# Shaping a minibinder for a bacterial monooxygenase

The binder covered a patch where helices meet strands on an antibiotic biosynthesis monooxygenase from Pseudomonadota. The helices offered charged side chains mixed with leucine and isoleucine, while the strands offered a phenylalanine and several polar neighbors.

Target sequence: MYGVMGKMKAQPGKRADLVAILLDATADMPGCRSYIVAEDLNDADAIWITEVWDDEASHKASLTLPDVKAAITKARPLIAGFESQTITRVLGGTGL

Starting binder, 85 residues: SNFSRMKEEIIQILLKNKKAREAALELYSAWTNGEISEEEAYDRFFEVAADVLSENGKSQYWTMLEFMALDFLTEFAKRVERGEQ

The two are predicted to dock like this:
Amino acid sequence: MYGVMGKMKAQPGKRADLVAILLDATADMPGCRSYIVAEDLNDADAIWITEVWDDEASHKASLTLPDVKAAITKARPLIAGFESQTITRVLGGTGL
Amino acid sequence: SNFSRMKEEIIQILLKNKKAREAALELYSAWTNGEISEEEAYDRFFEVAADVLSENGKSQYWTMLEFMALDFLTEFAKRVERGEQ
Repeated sequence: MYGVMGKMKAQPGKRADLVAILLDATADMPGCRSYIVAEDLNDADAIWITEVWDDEASHKASLTLPDVKAAITKARPLIAGFESQTITRVLGGTGL
Repeated sequence: SNFSRMKEEIIQILLKNKKAREAALELYSAWTNGEISEEEAYDRFFEVAADVLSENGKSQYWTMLEFMALDFLTEFAKRVERGEQ
């Protein structure tokens, strides 16, 4: 399995709106095993996203889904930046 | 910043790829001249740049590229116009 994880920053005061957009758009994506959005408890502007996919191709395909593309367009002005981005080989885990 | 470092890494990978340089010049010119829409420039640049990143083992940057494709197109095309390699 293919993992994607990262931390991004919302514009001041926009984190809740950003989270809502991401969760709505990602509820049903082919090949997605897990998609977790979490608020950072120490930085009010930061969110963490942890993703598990069947493979890299499934992740790439998700970025072209109409609902995902619409969400990315709506989310873009709410994003201040990206703090980290990492890919992994997922070996398993509870809930997968 | 980590954001600035990751952006620069992406730009440097794209600068080494002839297909990416040619696509960026074409798309940036067409978009800024009103020949194609912002959405079309976005979609076409993302497709080319995402493939180049994958070929270089940098698919972790696909999400950042997707959210910021027009910013990347603009910065990258300007650097190519200046003769950066």

The binder met this surface with its first, third and fourth helices. All structures and binding changes here were computed by a model, not measured. Each candidate was built on the best design so far and compared with it.

## The rim of the patch

The first candidate put aspartate in place of Ser54, which grazed the target's Glu56, and tryptophan in place of Tyr61, which rested on the target's Gln85. The result was a large predicted loss. Asp54 paired with the target's Lys60, but Trp61 hardly reached Gln85, and the binder's Asn2 lost its contacts. Acid beside Glu56 may have been costly.

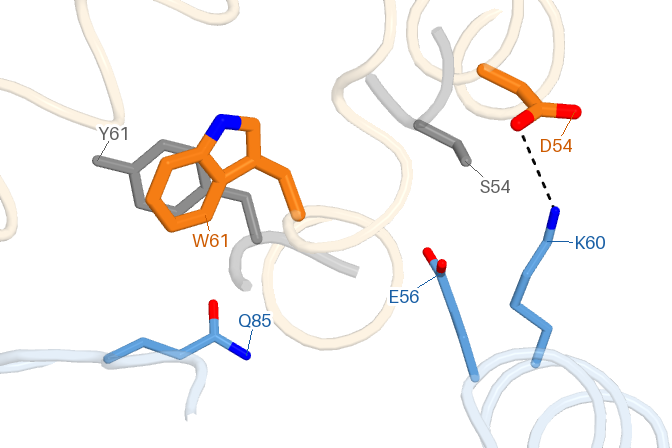
Tryptophan for Tyr61 and aspartate for Ser54, with old side chains gray, new ones orange, and the target's Glu56, Lys60 and Gln85 blue. Here and below, any dashes link polar atoms that lie close in one sampled model; the text follows the consensus of the predictions, so the two can differ.

Next came tyrosine in place of Phe46, which lay against the target's Leu63, and glycine in place of Gln60, which spanned the target's Gln85, Thr86 and Ile87. The predicted effect was neutral. Tyr46 kept its contact, while Gly60 gave up most of its packing. New contacts elsewhere may have compensated.

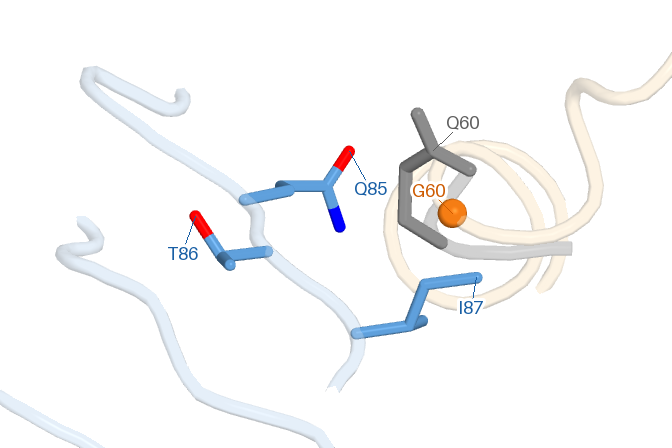
Glycine for Gln60, by the target's Gln85, Thr86 and Ile87.

Another candidate had glutamine in place of Asp51, a salt-bridge partner of the target's Lys60, and tyrosine in place of Phe67, which packed against the target's Ile72, Ile79 and Phe82. It ranked about level. The bridge disappeared, while Tyr67 kept that packing and reached the target's Met8, so the two effects may have canceled.

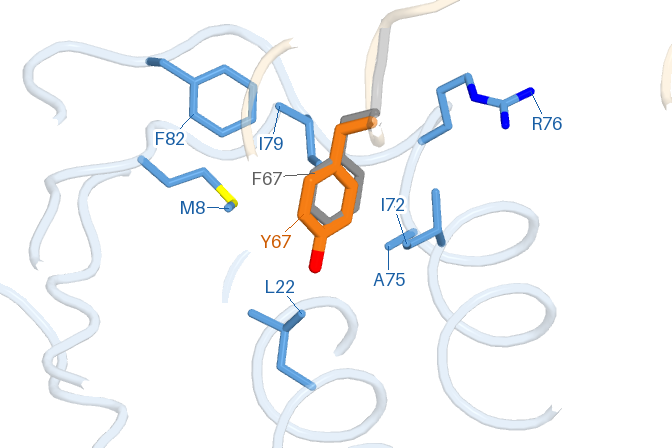
Tyrosine for Phe67, among the target's Met8, Ile72, Ile79 and Phe82.

Glutamine then went in place of both Tyr42, which leaned on and hydrogen-bonded to the target's Arg76, and Ser54, at the fringe of the target's Glu56. The pair was predicted to strengthen binding and was carried forward. Gln42 kept a hydrogen bond to Arg76, and Gln54 made one to Glu56. Glutamine's longer reach and neutral amide probably suited that acid, though neither substitution was tested alone.

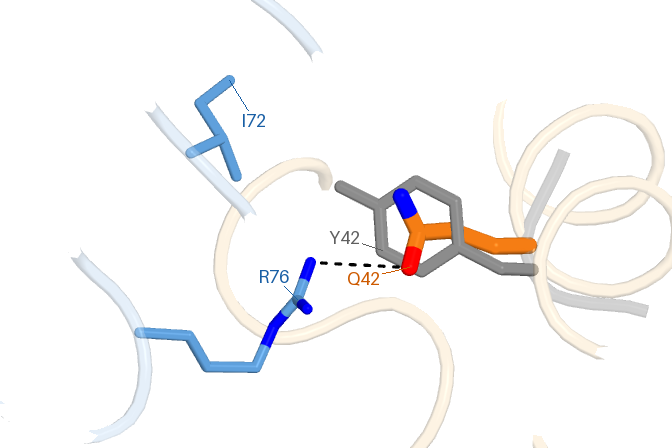
Glutamine for Tyr42, near the target's Ile72 and Arg76.

## Between the target's strands and helices

The following candidate carried tyrosine in place of Gln60, which lay along the target's Gln85 to Ile87, and valine in place of Met64, which touched the target's Phe82. The calculation strongly disfavored it. Val64 added a contact with Gln85, but Tyr60 and the binder's Met6 and Tyr61 all lost theirs. A rigid ring may have fitted this strand poorly.

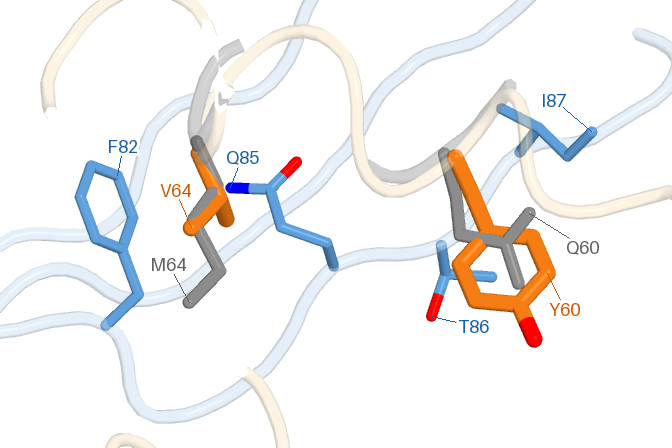
Tyrosine for Gln60 and valine for Met64, beside the target's Phe82, Gln85, Thr86 and Ile87.

Tyrosine in place of Phe46, over the target's Leu63, returned with glutamate in place of Gln54, the hydrogen-bond partner of the target's Glu56. This candidate ranked lower. Tyr46 only brushed Leu63, and Glu54 bridged to the target's Lys60 while sitting close to Glu56. Repulsion between the acids was a plausible cause, echoing the earlier aspartate.

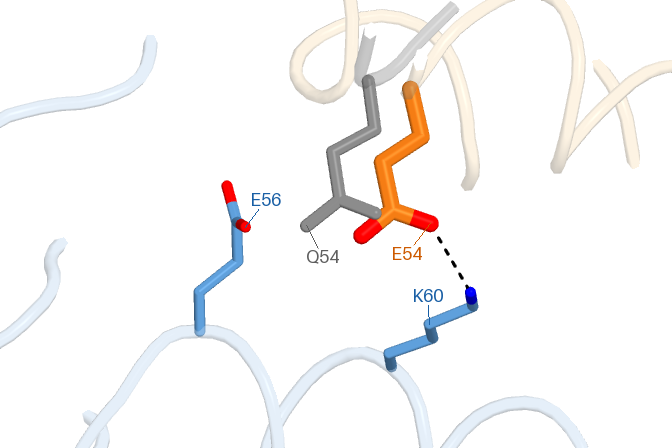
Glutamate for Gln54, near the target's Glu56 and Lys60.

Glutamate in place of Gln60, on the target's Gln85 to Ile87, was paired with methionine in place of Phe67, against the target's Ile72, Ile79 and Phe82. Predicted binding was essentially unchanged, and neither was kept. Both preserved their side-chain packing, and Met67 also reached the target's Met8. That nonpolar hollow apparently accepted a flexible chain as well as a ring.

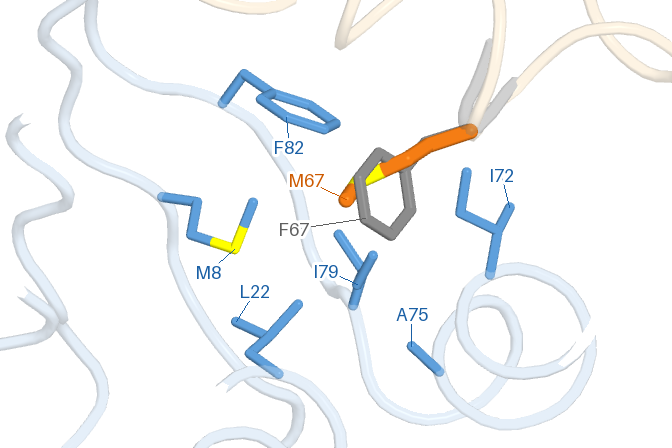
Methionine for Phe67, among the target's Met8, Ile72, Ile79 and Phe82.

Next, leucine stood in place of Phe46, which covered the target's Leu63, and asparagine in place of Ser59, which hydrogen-bonded to the target's Glu56. The predicted effect was negative. Asn59 kept the bond, but Leu46 had no steady contact, and the binder's Asp51 and Gln54 lost their polar links. Leucine may have been too short for the gap.

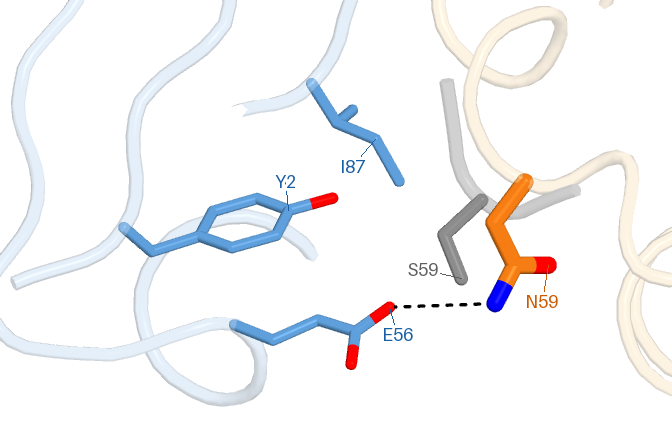
Asparagine for Ser59, with the target's Tyr2, Glu56 and Ile87.

One candidate exchanged aromatic rings: tyrosine in place of Phe3, which sat on the target's Gly81 and Phe82, and phenylalanine in place of Trp62, which lay on the target's Glu56 and Lys60. It was predicted to weaken binding. Tyr3 preserved its contacts, whereas Phe62 touched only Lys60, suggesting that the smaller ring covered too little.

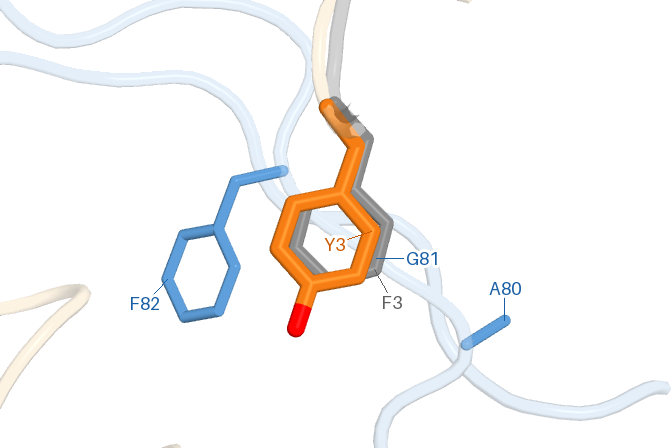
Tyrosine for Phe3, by the target's Ala80, Gly81 and Phe82.

## Around the target's Phe82 and Lys60

Isoleucine in place of Met64 came together with tyrosine in place of Phe67. Both old residues touched the target's Phe82, and Phe67 also met its Ile72 and Ile79. This brought a predicted gain and became the best design so far. Ile64 added the target's Gln85, Tyr67 kept the existing contacts, and the binder's Glu47 paired with the target's Lys60. Snugger packing was a possible reason, but the credit could not be divided.

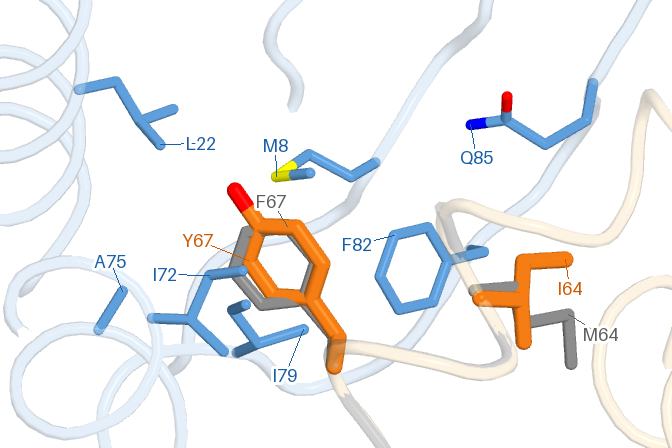
Tyrosine for Phe67 and isoleucine for Met64, with the target's Ile72, Ile79, Phe82 and Gln85.

The next candidate had isoleucine in place of Asp43, which formed a salt bridge with the target's Lys69, and phenylalanine in place of Tyr67, in the nonpolar hollow. It was disfavored by the calculation. Phe67 reached the target's Met8 and Leu22, but Ile43 merely rested against Lys69, and the binder's Glu47 lost its bridge. Fewer charge pairs may have outweighed the added packing.

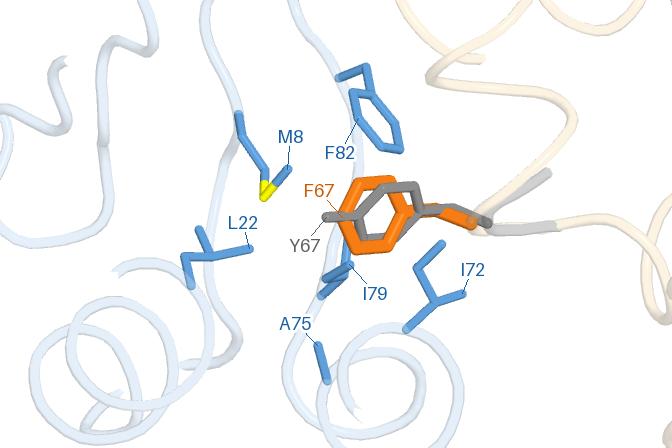
Phenylalanine for Tyr67, among the target's Met8, Leu22, Ile72, Ile79 and Phe82.

Glutamate in place of Gln54 was then combined with leucine in place of Trp62. Both old residues contacted the target's Glu56, and Trp62 also its Lys60. The predicted loss was large. Both new residues touched Lys60, but Glu54 again put negative charge near Glu56, and Leu62 no longer covered that residue. Repulsion and lost coverage probably compounded each other.

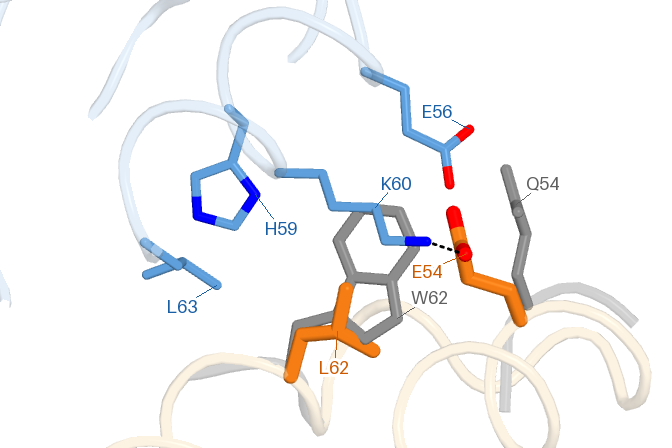
Leucine for Trp62 and glutamate for Gln54, facing the target's Glu56, His59, Lys60 and Leu63.

Lysine went in place of Asn2, which hydrogen-bonded to the backbone of the target's Glu83, and leucine in place of Thr63, which skimmed the target's His59, Leu63, Phe82 and Gln85. The candidate ranked far lower. The new leucine packed against the target's Val4, Phe82 and Gln85, but Lys2 lacked the backbone bond, and the binder's Ser59 let go of the target's Glu56. Extra central bulk may have disturbed the fit.

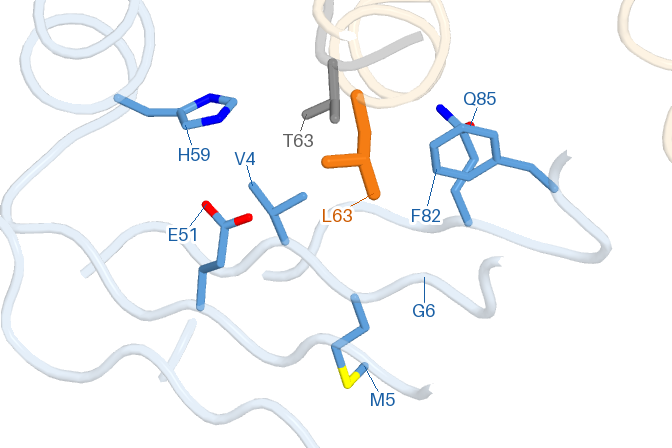
Leucine for the binder's Thr63, near the target's Val4, His59, Phe82 and Gln85.

Another candidate moved a hydroxyl, with tyrosine in place of Phe3, on the target's Gly81 and Phe82, and phenylalanine in place of Tyr67, in the hollow. The predicted effect was negative. Both rings kept their contacts, and Phe67 added the target's Met8 and Leu22. The binder's Glu47 lost its bridge, but otherwise the contacts offered little explanation.

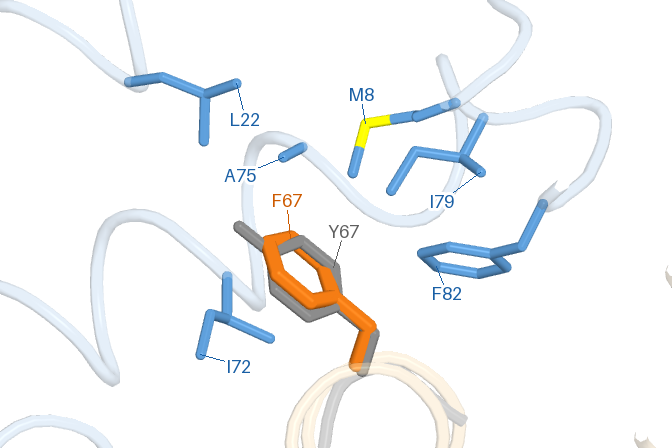
Phenylalanine for Tyr67, with the target's Met8, Leu22, Ile72, Ile79 and Phe82.

## The binder's third helix and its neighbors

Proline in place of Glu47, which paired with the target's Lys60, accompanied asparagine in place of Gln54, which bonded to the target's Glu56. They were predicted to weaken binding sharply. Pro47 made no steady contact, Asn54 turned to Lys60, and the binder shifted on the target. Proline cannot donate a backbone hydrogen bond and may have distorted the helix.

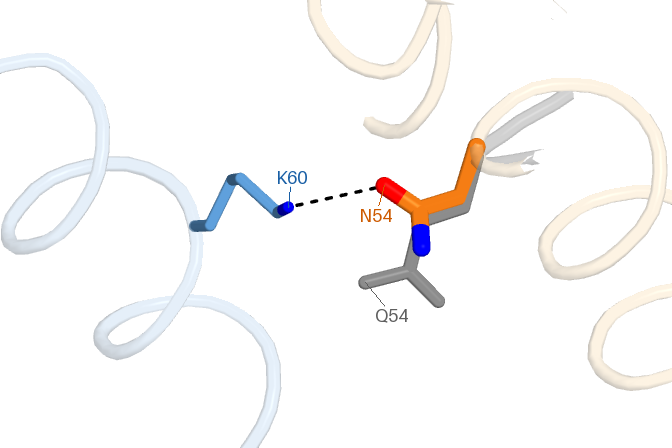
Asparagine for Gln54 near the target's Lys60, with the old binder laid onto the new pose.

Tyrosine in place of Phe3, on the target's Gly81 and Phe82, was next joined by arginine in place of Gln60, along the target's Gln85 to Ile87. A large predicted loss followed. Tyr3 held its contacts, but Arg60 retained only Ile87. Since glycine had been tolerated there, awkward bulk or charge seemed likelier than lost packing alone.

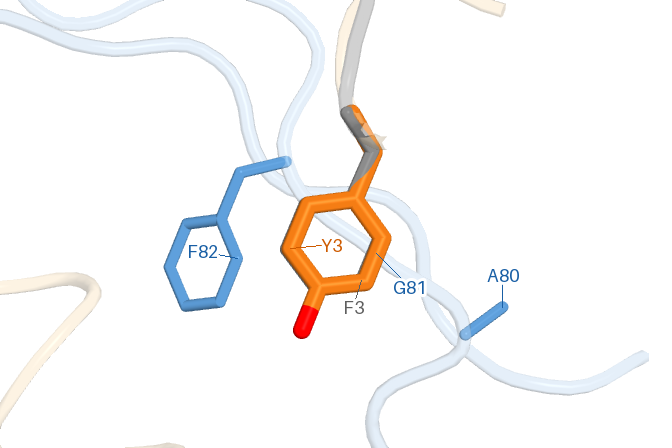
Tyrosine for Phe3, beside the target's Ala80, Gly81 and Phe82.

Then came proline in place of Glu39, a salt-bridge partner of the target's Lys69, and alanine in place of Phe46, which touched the target's Lys60, Leu63 and Thr64. The calculation heavily disfavored the pair. Neither new residue kept steady contact. A charge pair and a broad nonpolar face were gone, and proline may also have strained the helix.

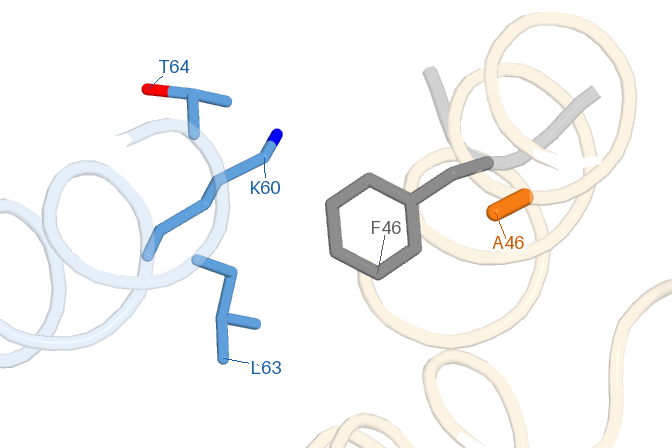
Alanine for Phe46, opposite the target's Lys60, Leu63 and Thr64.

## Around the target's Leu63

One candidate put glutamine in place of Glu66, which lay against the target's Leu63 and Ile72, and tryptophan in place of Asp71, which had no steady target contact. It ranked higher and was carried forward. Gln66 hydrogen-bonded to the backbone of Leu63, and a neutral amide probably suited these nonpolar surroundings better than an acid. Trp71 made no steady contact either, so any contribution from it went unexplained.

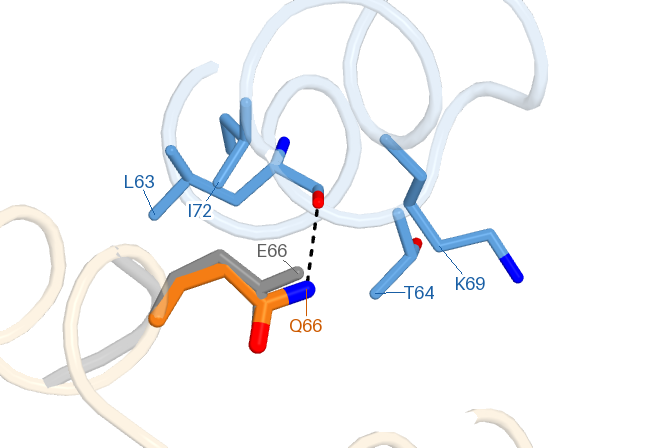
Glutamine for Glu66, with the target's Leu63, Thr64, Lys69 and Ile72.

Leucine in place of Phe46, on the target's Leu63 and Thr64, was tried with alanine in place of Thr63, which lightly touched the center of the patch. The predicted effect was strongly negative. Ala63 met the target's Leu63, but Leu46 only grazed the target's Arg76, and the binder shifted, loosening its first helix's hold. Shrinking both residues may have removed support for the original position.

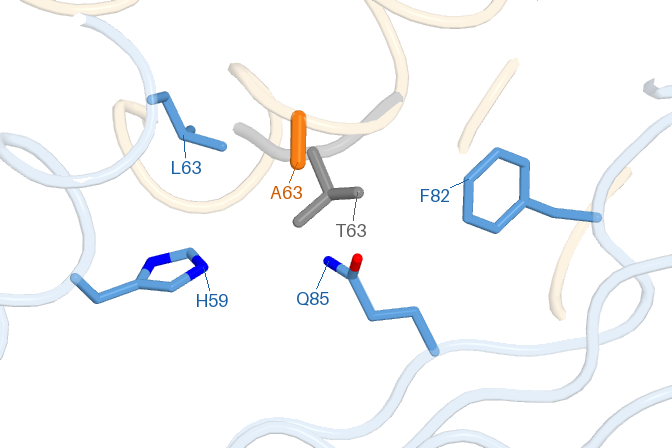
Alanine for the binder's Thr63, near the target's His59, Leu63, Phe82 and Gln85.

## What the surface favored

The best design overall carried Gln42, Gln54, Ile64, Gln66, Tyr67 and Trp71. It ranked far higher than the start, with a confidently predicted interface.

Final binder: SNFSRMKEEIIQILLKNKKAREAALELYSAWTNGEISEEEAQDRFFEVAADVLQENGKSQYWTILQYMALWFLTEFAKRVERGEQ

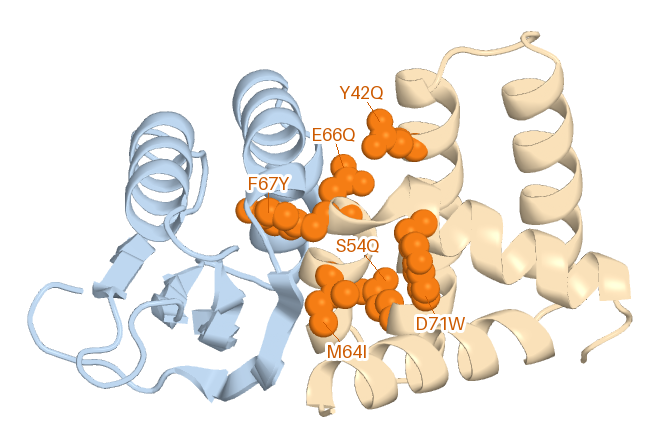
The final complex, with the target pale blue, the binder pale orange, and side chains that differ from the start as orange spheres.

The predictions favored a well-filled nonpolar center. The binder's Phe3, Met6, Ile64 and Tyr67 gathered around the target's Phe82, with Tyr67 extending to Ile72 and Ile79. Large rings at binder positions 46 and 62 covered the target's helix from Glu56 to Thr64.

Around that center, they favored neutral hydrogen-bonding groups: the binder's Gln42 at Arg76, Gln54 and Ser59 at Glu56, and Asn2 and Gln66 at the target's backbone. The binder's Glu39 and Asp43 faced Lys69, and its Asp51 faced Lys60.

Because substitutions came in pairs, the warnings remained inferences. The predictions argued against an acid at binder position 54, smaller side chains at 46 or 62, tyrosine at 3, tyrosine or arginine at 60, leucine or alanine at 63, and proline in the third helix.